Scientist: How can a small helical binder grip a surface that mixes greasy side chains with charges and exposed backbone? Burying the first pays, but stripping water from the others costs energy unless they find partners. Our target is a bacterial L,D-TPase catalytic domain-containing protein.

The target sequence: MTASTSVAIHHLRVIISRQVLEVLENREETSSLIASYPISSSKFGLGTEPGSYKTPLGKFFIAEKFGEGEPESMIFEARKATGMIAPLGGEQDYVLTRILWLSGLEPHNANTHDRFIYIHGTNQENLLGTPASHGCIRLRNTDIIELFDLVKESDRVEIV

The starting minibinder: DEDEDEEDEEEEEEEEFLEELEQILELLEAQLEVLESLFEQGNFKNFAKQAKSALKFFKKAFDKLYNEFFAH

Folding the sequences together gives this model.
């Protein structure tokens, strides 16, 4: 590579109307879309009220990451790996594989971290592309692994 | 100038440090604006929760930065 760019910074853009998560890679002189993943946001709509099960809009950052090194489809409870591998499909809404825990950057979404709004893997991969969650942003398990390896704590996330 | 390769590596590490520091400082500034807005609205419960979360995050962030570039 002839460019001497030393740092790449990633921004995530979740587009609710299209149910996709885009990864933008920024370097000194360039910004490029490097990935786009189908997602599921909340089937209950958009909002920030505690207990509403809605997906918040606006600007966020990745506050914490969990799941480094865990196998695909590892079930998490309270951000801890359980040691159990989820079967794909079914009615249960598991938190799988990797977790990116969001924190809000605007007064109206400042409670996002306390609402436990994540970007995470799902056992219901067949529902991706449609709103089907209880507030979180859900991805295919192979996609969340790829995303997890690209992003760092502090990277920005926008949900529009 | 006796070791240009070593000097170039030091410049790249310094650039990486400054880029990471700038990102953290920009995020800190954004968080302070949120906290100020919550305080002005009288939303003191969320102010306290967000402030506590921010302190934990930034302590971790600055510790990582220090360890990455200055520890050992």
């Amino acid at each position: 590579m002839t460019a001497s760019t030393s740092v790449a910074i990633h921004h995530l853009r979740v587009i609710i109307s299209r149910q996709v998560l885009e990864v933008l890679e920024n370097r000194e002189e360039t910004s490029s879309l490097i990935a786009s993943y189908p997602i599921s946001s909340s089937k209950f709509g958009l909002g920030t009220e505690p207990g509403s099960y809605k997906t918040p809009l606006g600007k966020f950052f990745i506050a914490e990451k969990f799941g480094e090194g865990e196998p695909e489809s590892m079930i998490f409870e309270a951000r801890k790996a359980t040691g159990m591998i989820a079967p794909l499909g079914g009615e249960q809404d598991y938190v799988l594989t990797r977790i990116l825990w969001l924190s809000g950057l605007e007064p109206h979404n400042a409670n996002t971290h306390d609402r436990f709004i994540y970007i995470h893997g799902t056992n219901q991969e067949n529902l991706l592309g449609t709103p089907a969650s209880h507030g979180c942003i859900r991805l295919r398990n192979t996609d969340i692994i790829e995303l997890f390896d690209l992003v760092k704590e502090s990277d920005r996330v926008e949900i529009v | 100038d006796e070791d240009e390769d070593e000097e170039d590596e030091e410049e790249e590490e310094e650039e990486e440090f400054l880029e990471e520091l700038e990102q953290i400082l920009e995020l800190l500034e954004a968080q302070l604006e949120v906290l100020e807005s919550l305080f002005e609205q009288g939303n003191f419960k969320n102010f306290a929760k967000q402030a506590k979360s921010a302190l934990k995050f930034f302590k971790k962030a600055f510790d990582k930065l220090y360890n990455e570039f200055f520890a050992h």

Colleague: The structures and effects we discuss all come from computation and interface scoring, with no experimental measurement.

Scientist: Each trial mutates the template, the best design so far. What about E to D at position 6, in the binder's first helix, with S to R at position 53, in its second?

Colleague: The pair is computed to be unfavorable. Neither it nor the starting design settles into a reliable pose, so contacts cannot explain why.

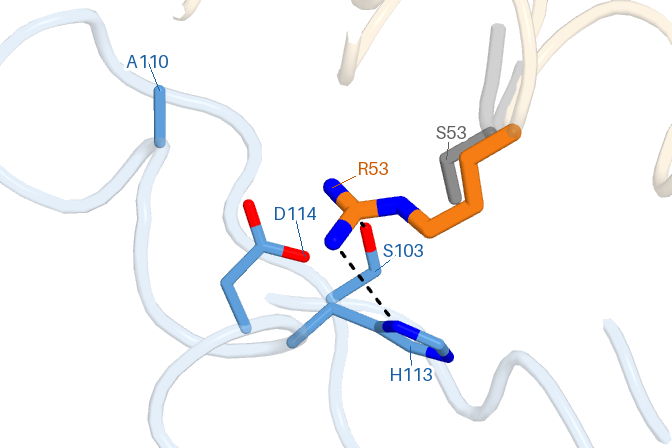
S to R at position 53 near target S103, A110, H113 and D114, with the old side chain gray, the new one orange and target residues blue. In every panel, a dashed line is a polar contact in that particular model; the text counts only contacts that most of the models share.

Scientist: And Q to D at position 31, in the first helix?

Colleague: It is inferior by the score. A neutral amide becomes a shorter, charged group, but the placement remains too uncertain to assign contacts.

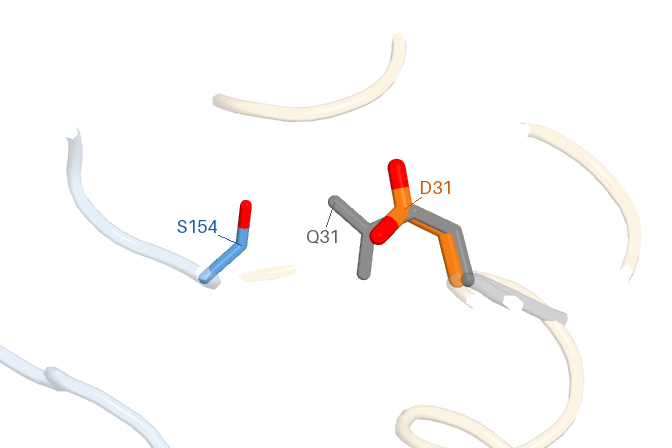
Q to D at position 31 near target S154, with the old binder laid onto the new pose.

Scientist: Suppose we combine E to A at position 19 with K to R at position 60.

Colleague: That is computed to be favorable, and it becomes the template. A credible pose appears. In the first helix, A19 rests against target V7. In the second, R60 forms salt bridges with target E64 and E153 and hydrogen-bonds to the backbone of A63. A methyl suits valine and a guanidinium suits acids, but their contributions cannot be separated.

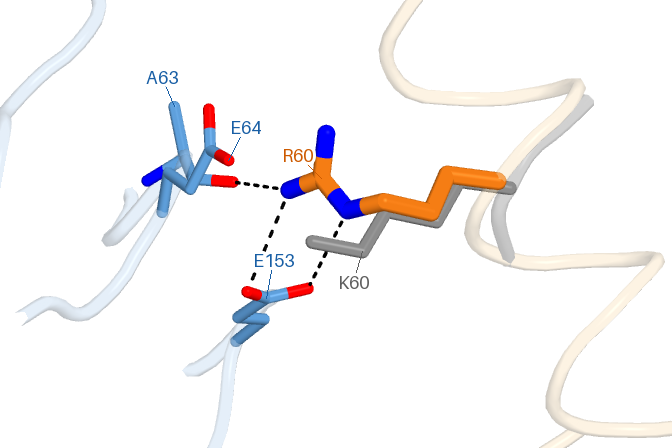
K to R at position 60, with target A63, E64 and E153.

Scientist: What does N to Q at position 46, in the second helix, do?

Colleague: It is superior by the score and is carried forward. Asparagine only grazes target N111, while glutamine packs against A110 and N111 and hydrogen-bonds to the A110 backbone. The extra methylene probably brings the amide within reach.

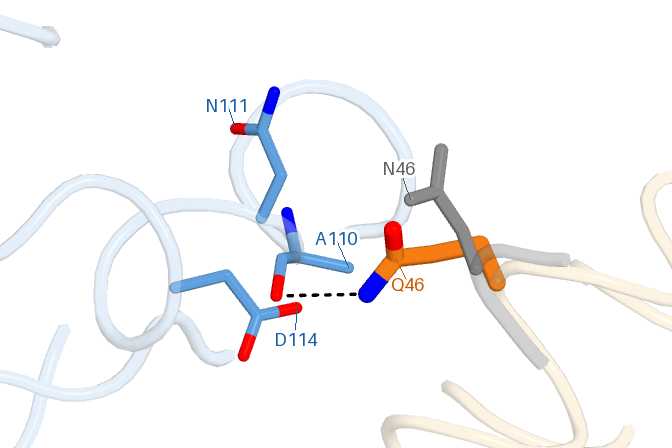
N to Q at position 46, with target A110, N111 and D114.

Scientist: How about R to Q at position 60?

Colleague: The mutation is computed to be unfavorable. Both salt bridges go, and glutamine merely brushes target E64. Binder Q46 gains a hydrogen bond to D114, but L38 loses target P107 and Q50 loses its bond to the G104 backbone. The cost may reflect this wider shift as well as the missing charge.

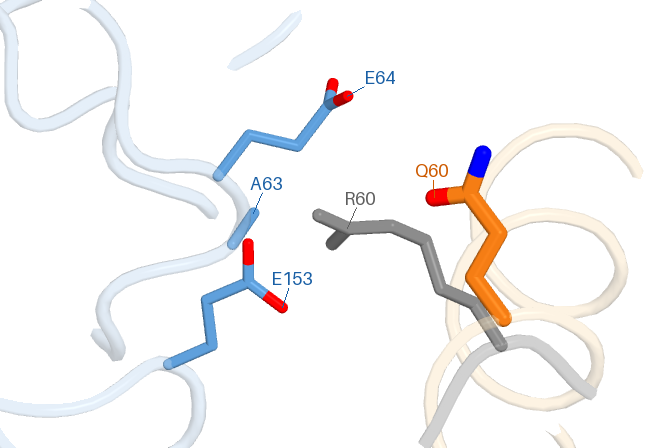
R to Q at position 60, with target A63, E64 and E153.

Scientist: And L to N at position 38, late in the first helix?

Colleague: Far inferior by the score. Leucine lies against target P107, and with asparagine there is no dependable pose. A small polar amide is presumably a poor partner for proline's hydrocarbon ring.

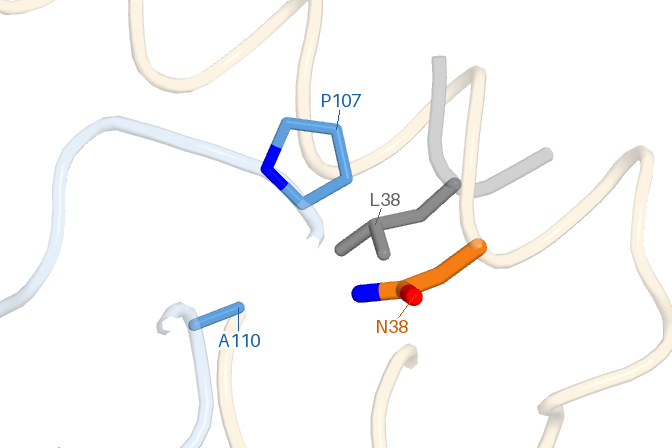
L to N at position 38, with target P107 and A110.

Scientist: Take Q to R at position 23 together with F to I at position 57.

Colleague: Together they are computed to be strongly unfavorable. In the first helix, Q23 touches target I9 and S154 and hydrogen-bonds to D155. Arginine keeps only I9 and puts a positive charge near target K152. In the second helix, isoleucine retains phenylalanine's contacts with target F61 and A63 but loses S154. Binder Q50 also loses its backbone bond. Repulsion, thinner packing or both could be responsible.

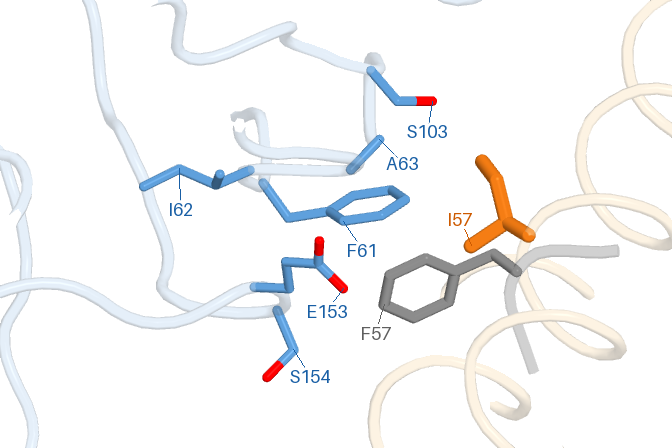
F to I at position 57, with target F61, A63 and S154 among the residues drawn.

Scientist: What happens with Q to M at position 31?

Colleague: By the score it is far superior, and it joins the template. Glutamine contacts target F61 and L105, whereas methionine contacts only F61, so added contacts are not the explanation. More likely, a nonpolar side chain is easier to bury beside an aromatic ring, which also fits the result with aspartate.

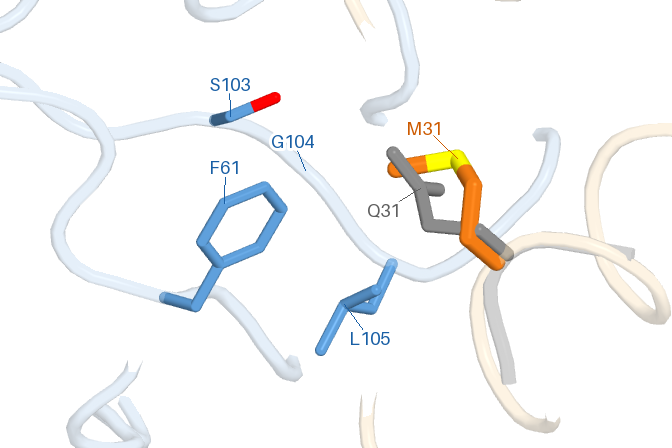
Q to M at position 31, with target F61, S103, G104 and L105.

Scientist: Consider E to D at position 20, in the first helix, plus L to R at position 38.

Colleague: That combination is computed to be highly unfavorable. Either acid pairs with target K152. Arginine trades leucine's packing on P107 and A110 for a hydrogen bond to the P107 backbone, and binder Q46 loses A110 and N111. New polar links, from binder Q23 to the S154 backbone and K49 to D114, apparently do not compensate. I suspect position 38, though neither mutation is isolated.

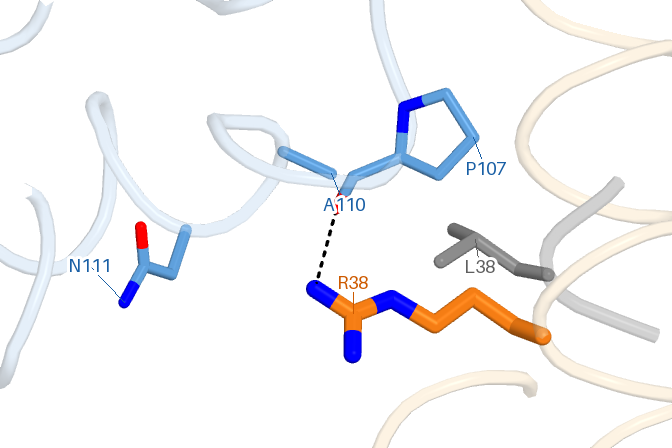
L to R at position 38, with target P107, A110 and N111.

Scientist: And L to Y at position 27, midway along the first helix?

Colleague: It is inferior by the score, by a wide margin. Leucine nestles among target F61, L105, S154 and R156, while tyrosine leaves the pose unresolved. Its rigid ring and hydroxyl may not fit that space.

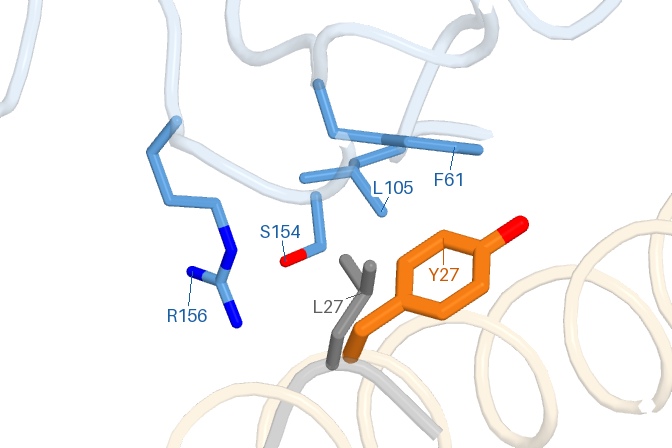
L to Y at position 27, with target F61, L105, S154 and R156.

Scientist: What of E to D at position 15, in the first helix, with L to F at position 38?

Colleague: These are computed to be unfavorable. Glutamate skims target T5 and V7, and aspartate only V7. Phenylalanine keeps P107 and A110, but binder S37 loses P107 and Q46 loses A110, although K49 gains a salt bridge to D114. The bulkier ring may displace its neighbors, but the acid could contribute too.

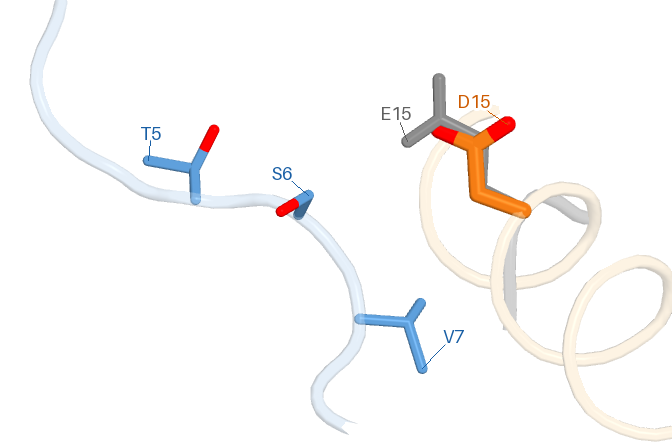
E to D at position 15, with target T5, S6 and V7.

Scientist: In the second helix, what about K to R at position 49 and Q to W at position 50?

Colleague: The score is essentially unchanged, so the template stays. Both bases hardly reach target D114. Tryptophan, which also has an NH donor, preserves glutamine's bond to the G104 backbone and its packing on A110. Elsewhere, binder E26 gains a hydrogen bond to R156 through backbone, while Q23 loses packing on S154 and L27 on R156.

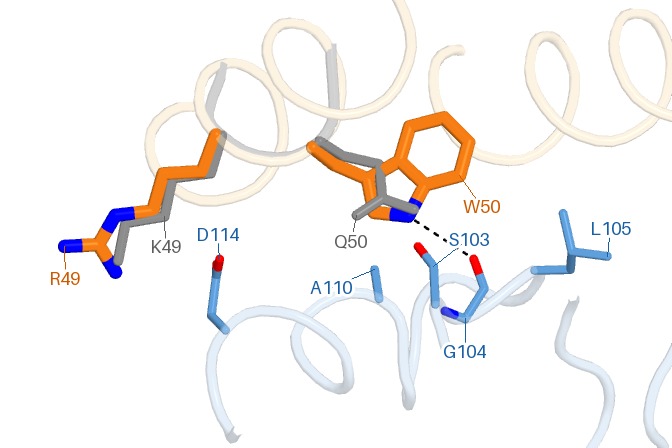
Q to W at position 50 and K to R at position 49, with target G104, A110 and D114 among the residues drawn.

Scientist: And E to D at position 12, early in the first helix?

Colleague: It is computed to be neutral and is not kept. The charge is the same, and neither acid has a lasting contact with the target.

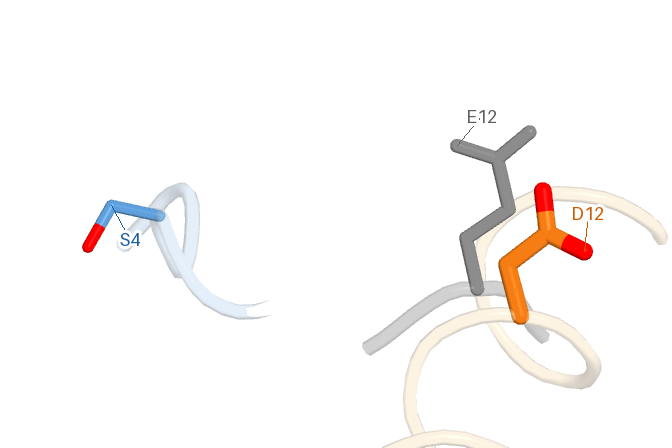
E to D at position 12, with target S4.

Scientist: How does L to E at position 38 fare?

Colleague: It is markedly inferior by the score. Leucine's packing on target P107 and A110 dwindles to a graze. Binder S37 loses P107 and Q46 loses A110, while K49 gains the D114 salt bridge. A carboxylate seems ill suited to this nonpolar patch.

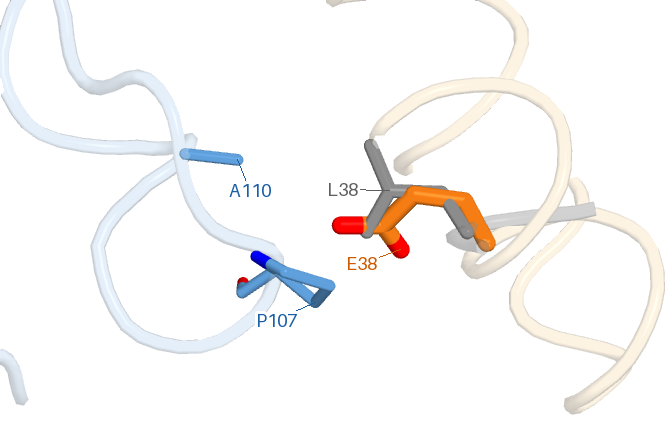
L to E at position 38, with target P107 and A110.

Scientist: Suppose L to A at position 27 comes with S to D at position 37.

Colleague: The result is computed to be very unfavorable, with no trustworthy pose. Alanine probably cannot fill leucine's place by target F61 and L105, and aspartate adds charge where serine meets P107. Either could do the damage.

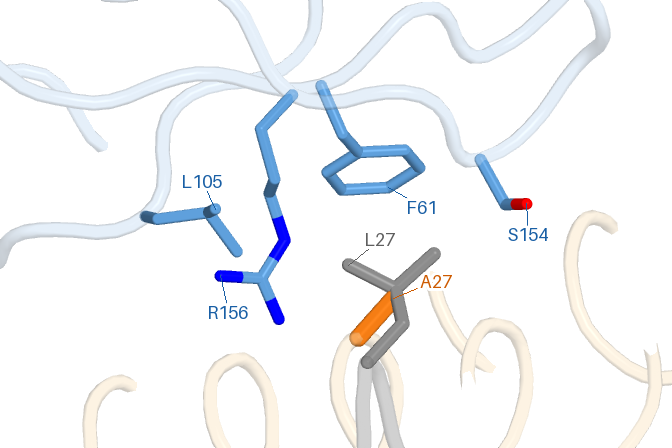
L to A at position 27, with target F61, L105, S154 and R156.

Scientist: What about Q to V at position 50 with R to S at position 60?

Colleague: They score about level with the template, which stands. Valine keeps target A110 but gives up the G104 hydrogen bond, serine abandons both salt bridges, and binder L38 loses A110. The contacts do not explain the tie. Valine might offset a loss, or those polar links may be dispensable in this template.

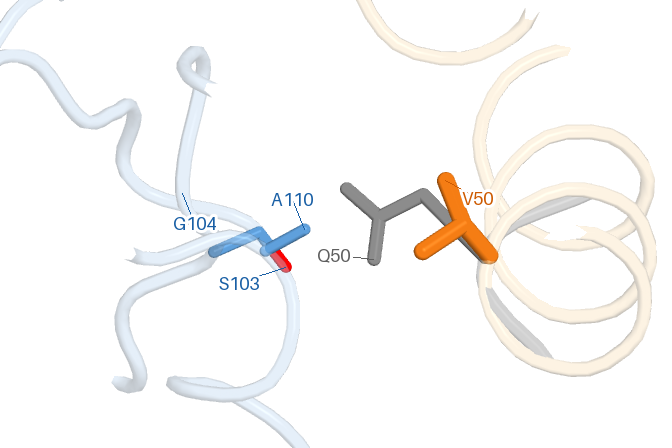
Q to V at position 50, with target S103, G104 and A110.

Scientist: And Q to Y at position 41, at the end of the first helix?

Colleague: Greatly inferior by the score. Glutamine has only glancing contact with target P107, yet tyrosine leaves no convincing pose. Crowding is possible, but so slight a contact says little.

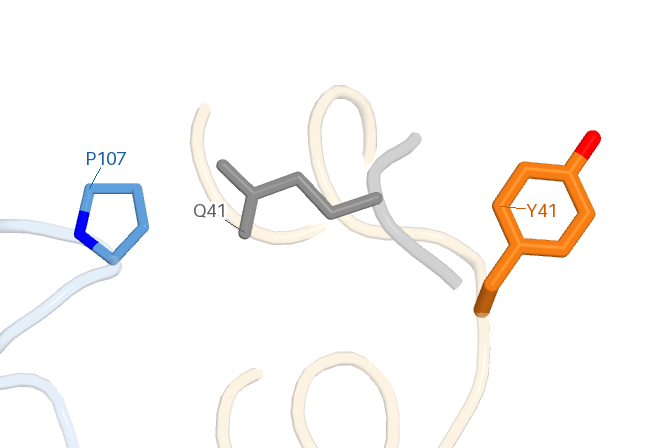
Q to Y at position 41 near target P107, with the variant laid onto the earlier design's pose.

Scientist: What does E to Y at position 15 give?

Colleague: It is computed to make little difference, so glutamate stays. Faint contacts with target T5 and V7 give way to packing and a hydrogen bond with target E28. Such peripheral contacts may be worth little in water.

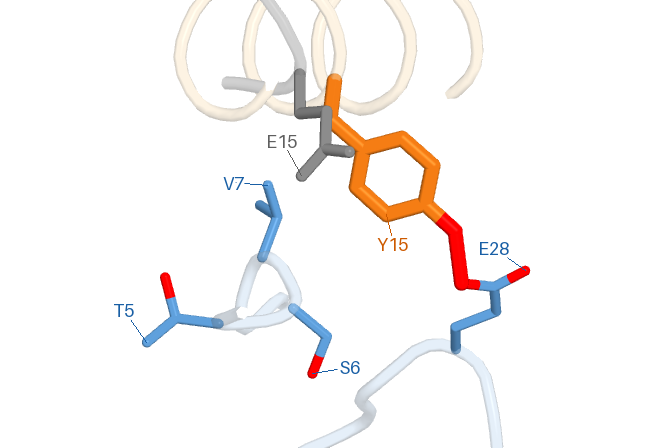
E to Y at position 15, with target T5, S6, V7 and E28.

Scientist: Which design is best overall?

Colleague: The one carrying A19, M31, Q46 and R60. It is far superior to the start by the score and has a confidently predicted interface.

Its sequence: DEDEDEEDEEEEEEEEFLAELEQILELLEAMLEVLESLFEQGNFKQFAKQAKSALKFFKRAFDKLYNEFFAH

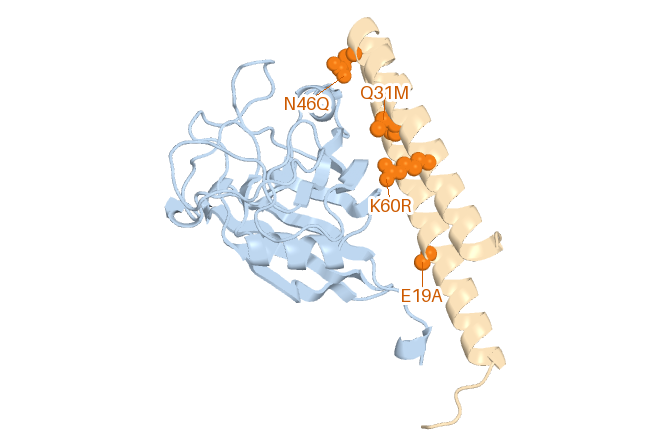
The final complex, with the target pale blue, the binder pale orange and side chains that differ from the start as orange spheres.

Scientist: So what does this target want from a binder?

Colleague: The predictions favor a nonpolar center, with binder L27, M31 and F57 around target F61, V34 against L105 and E106, and leucine at position 38 against P107 and A110. Around it, they favor glutamine at position 46 to reach the A110 backbone. The best design also sets A19 against V7, Q23 against D155 and E20 against K152, with R60 and K64 facing the target's acids, though R60 is not always needed. Positions 12, 15, 49 and 50 appear more tolerant. The predictions argue against polar or charged groups at positions 31 and 38, tyrosine at 27 or 41 and, less certainly, shrinking 27 or 57 or placing positive charge beside target K152.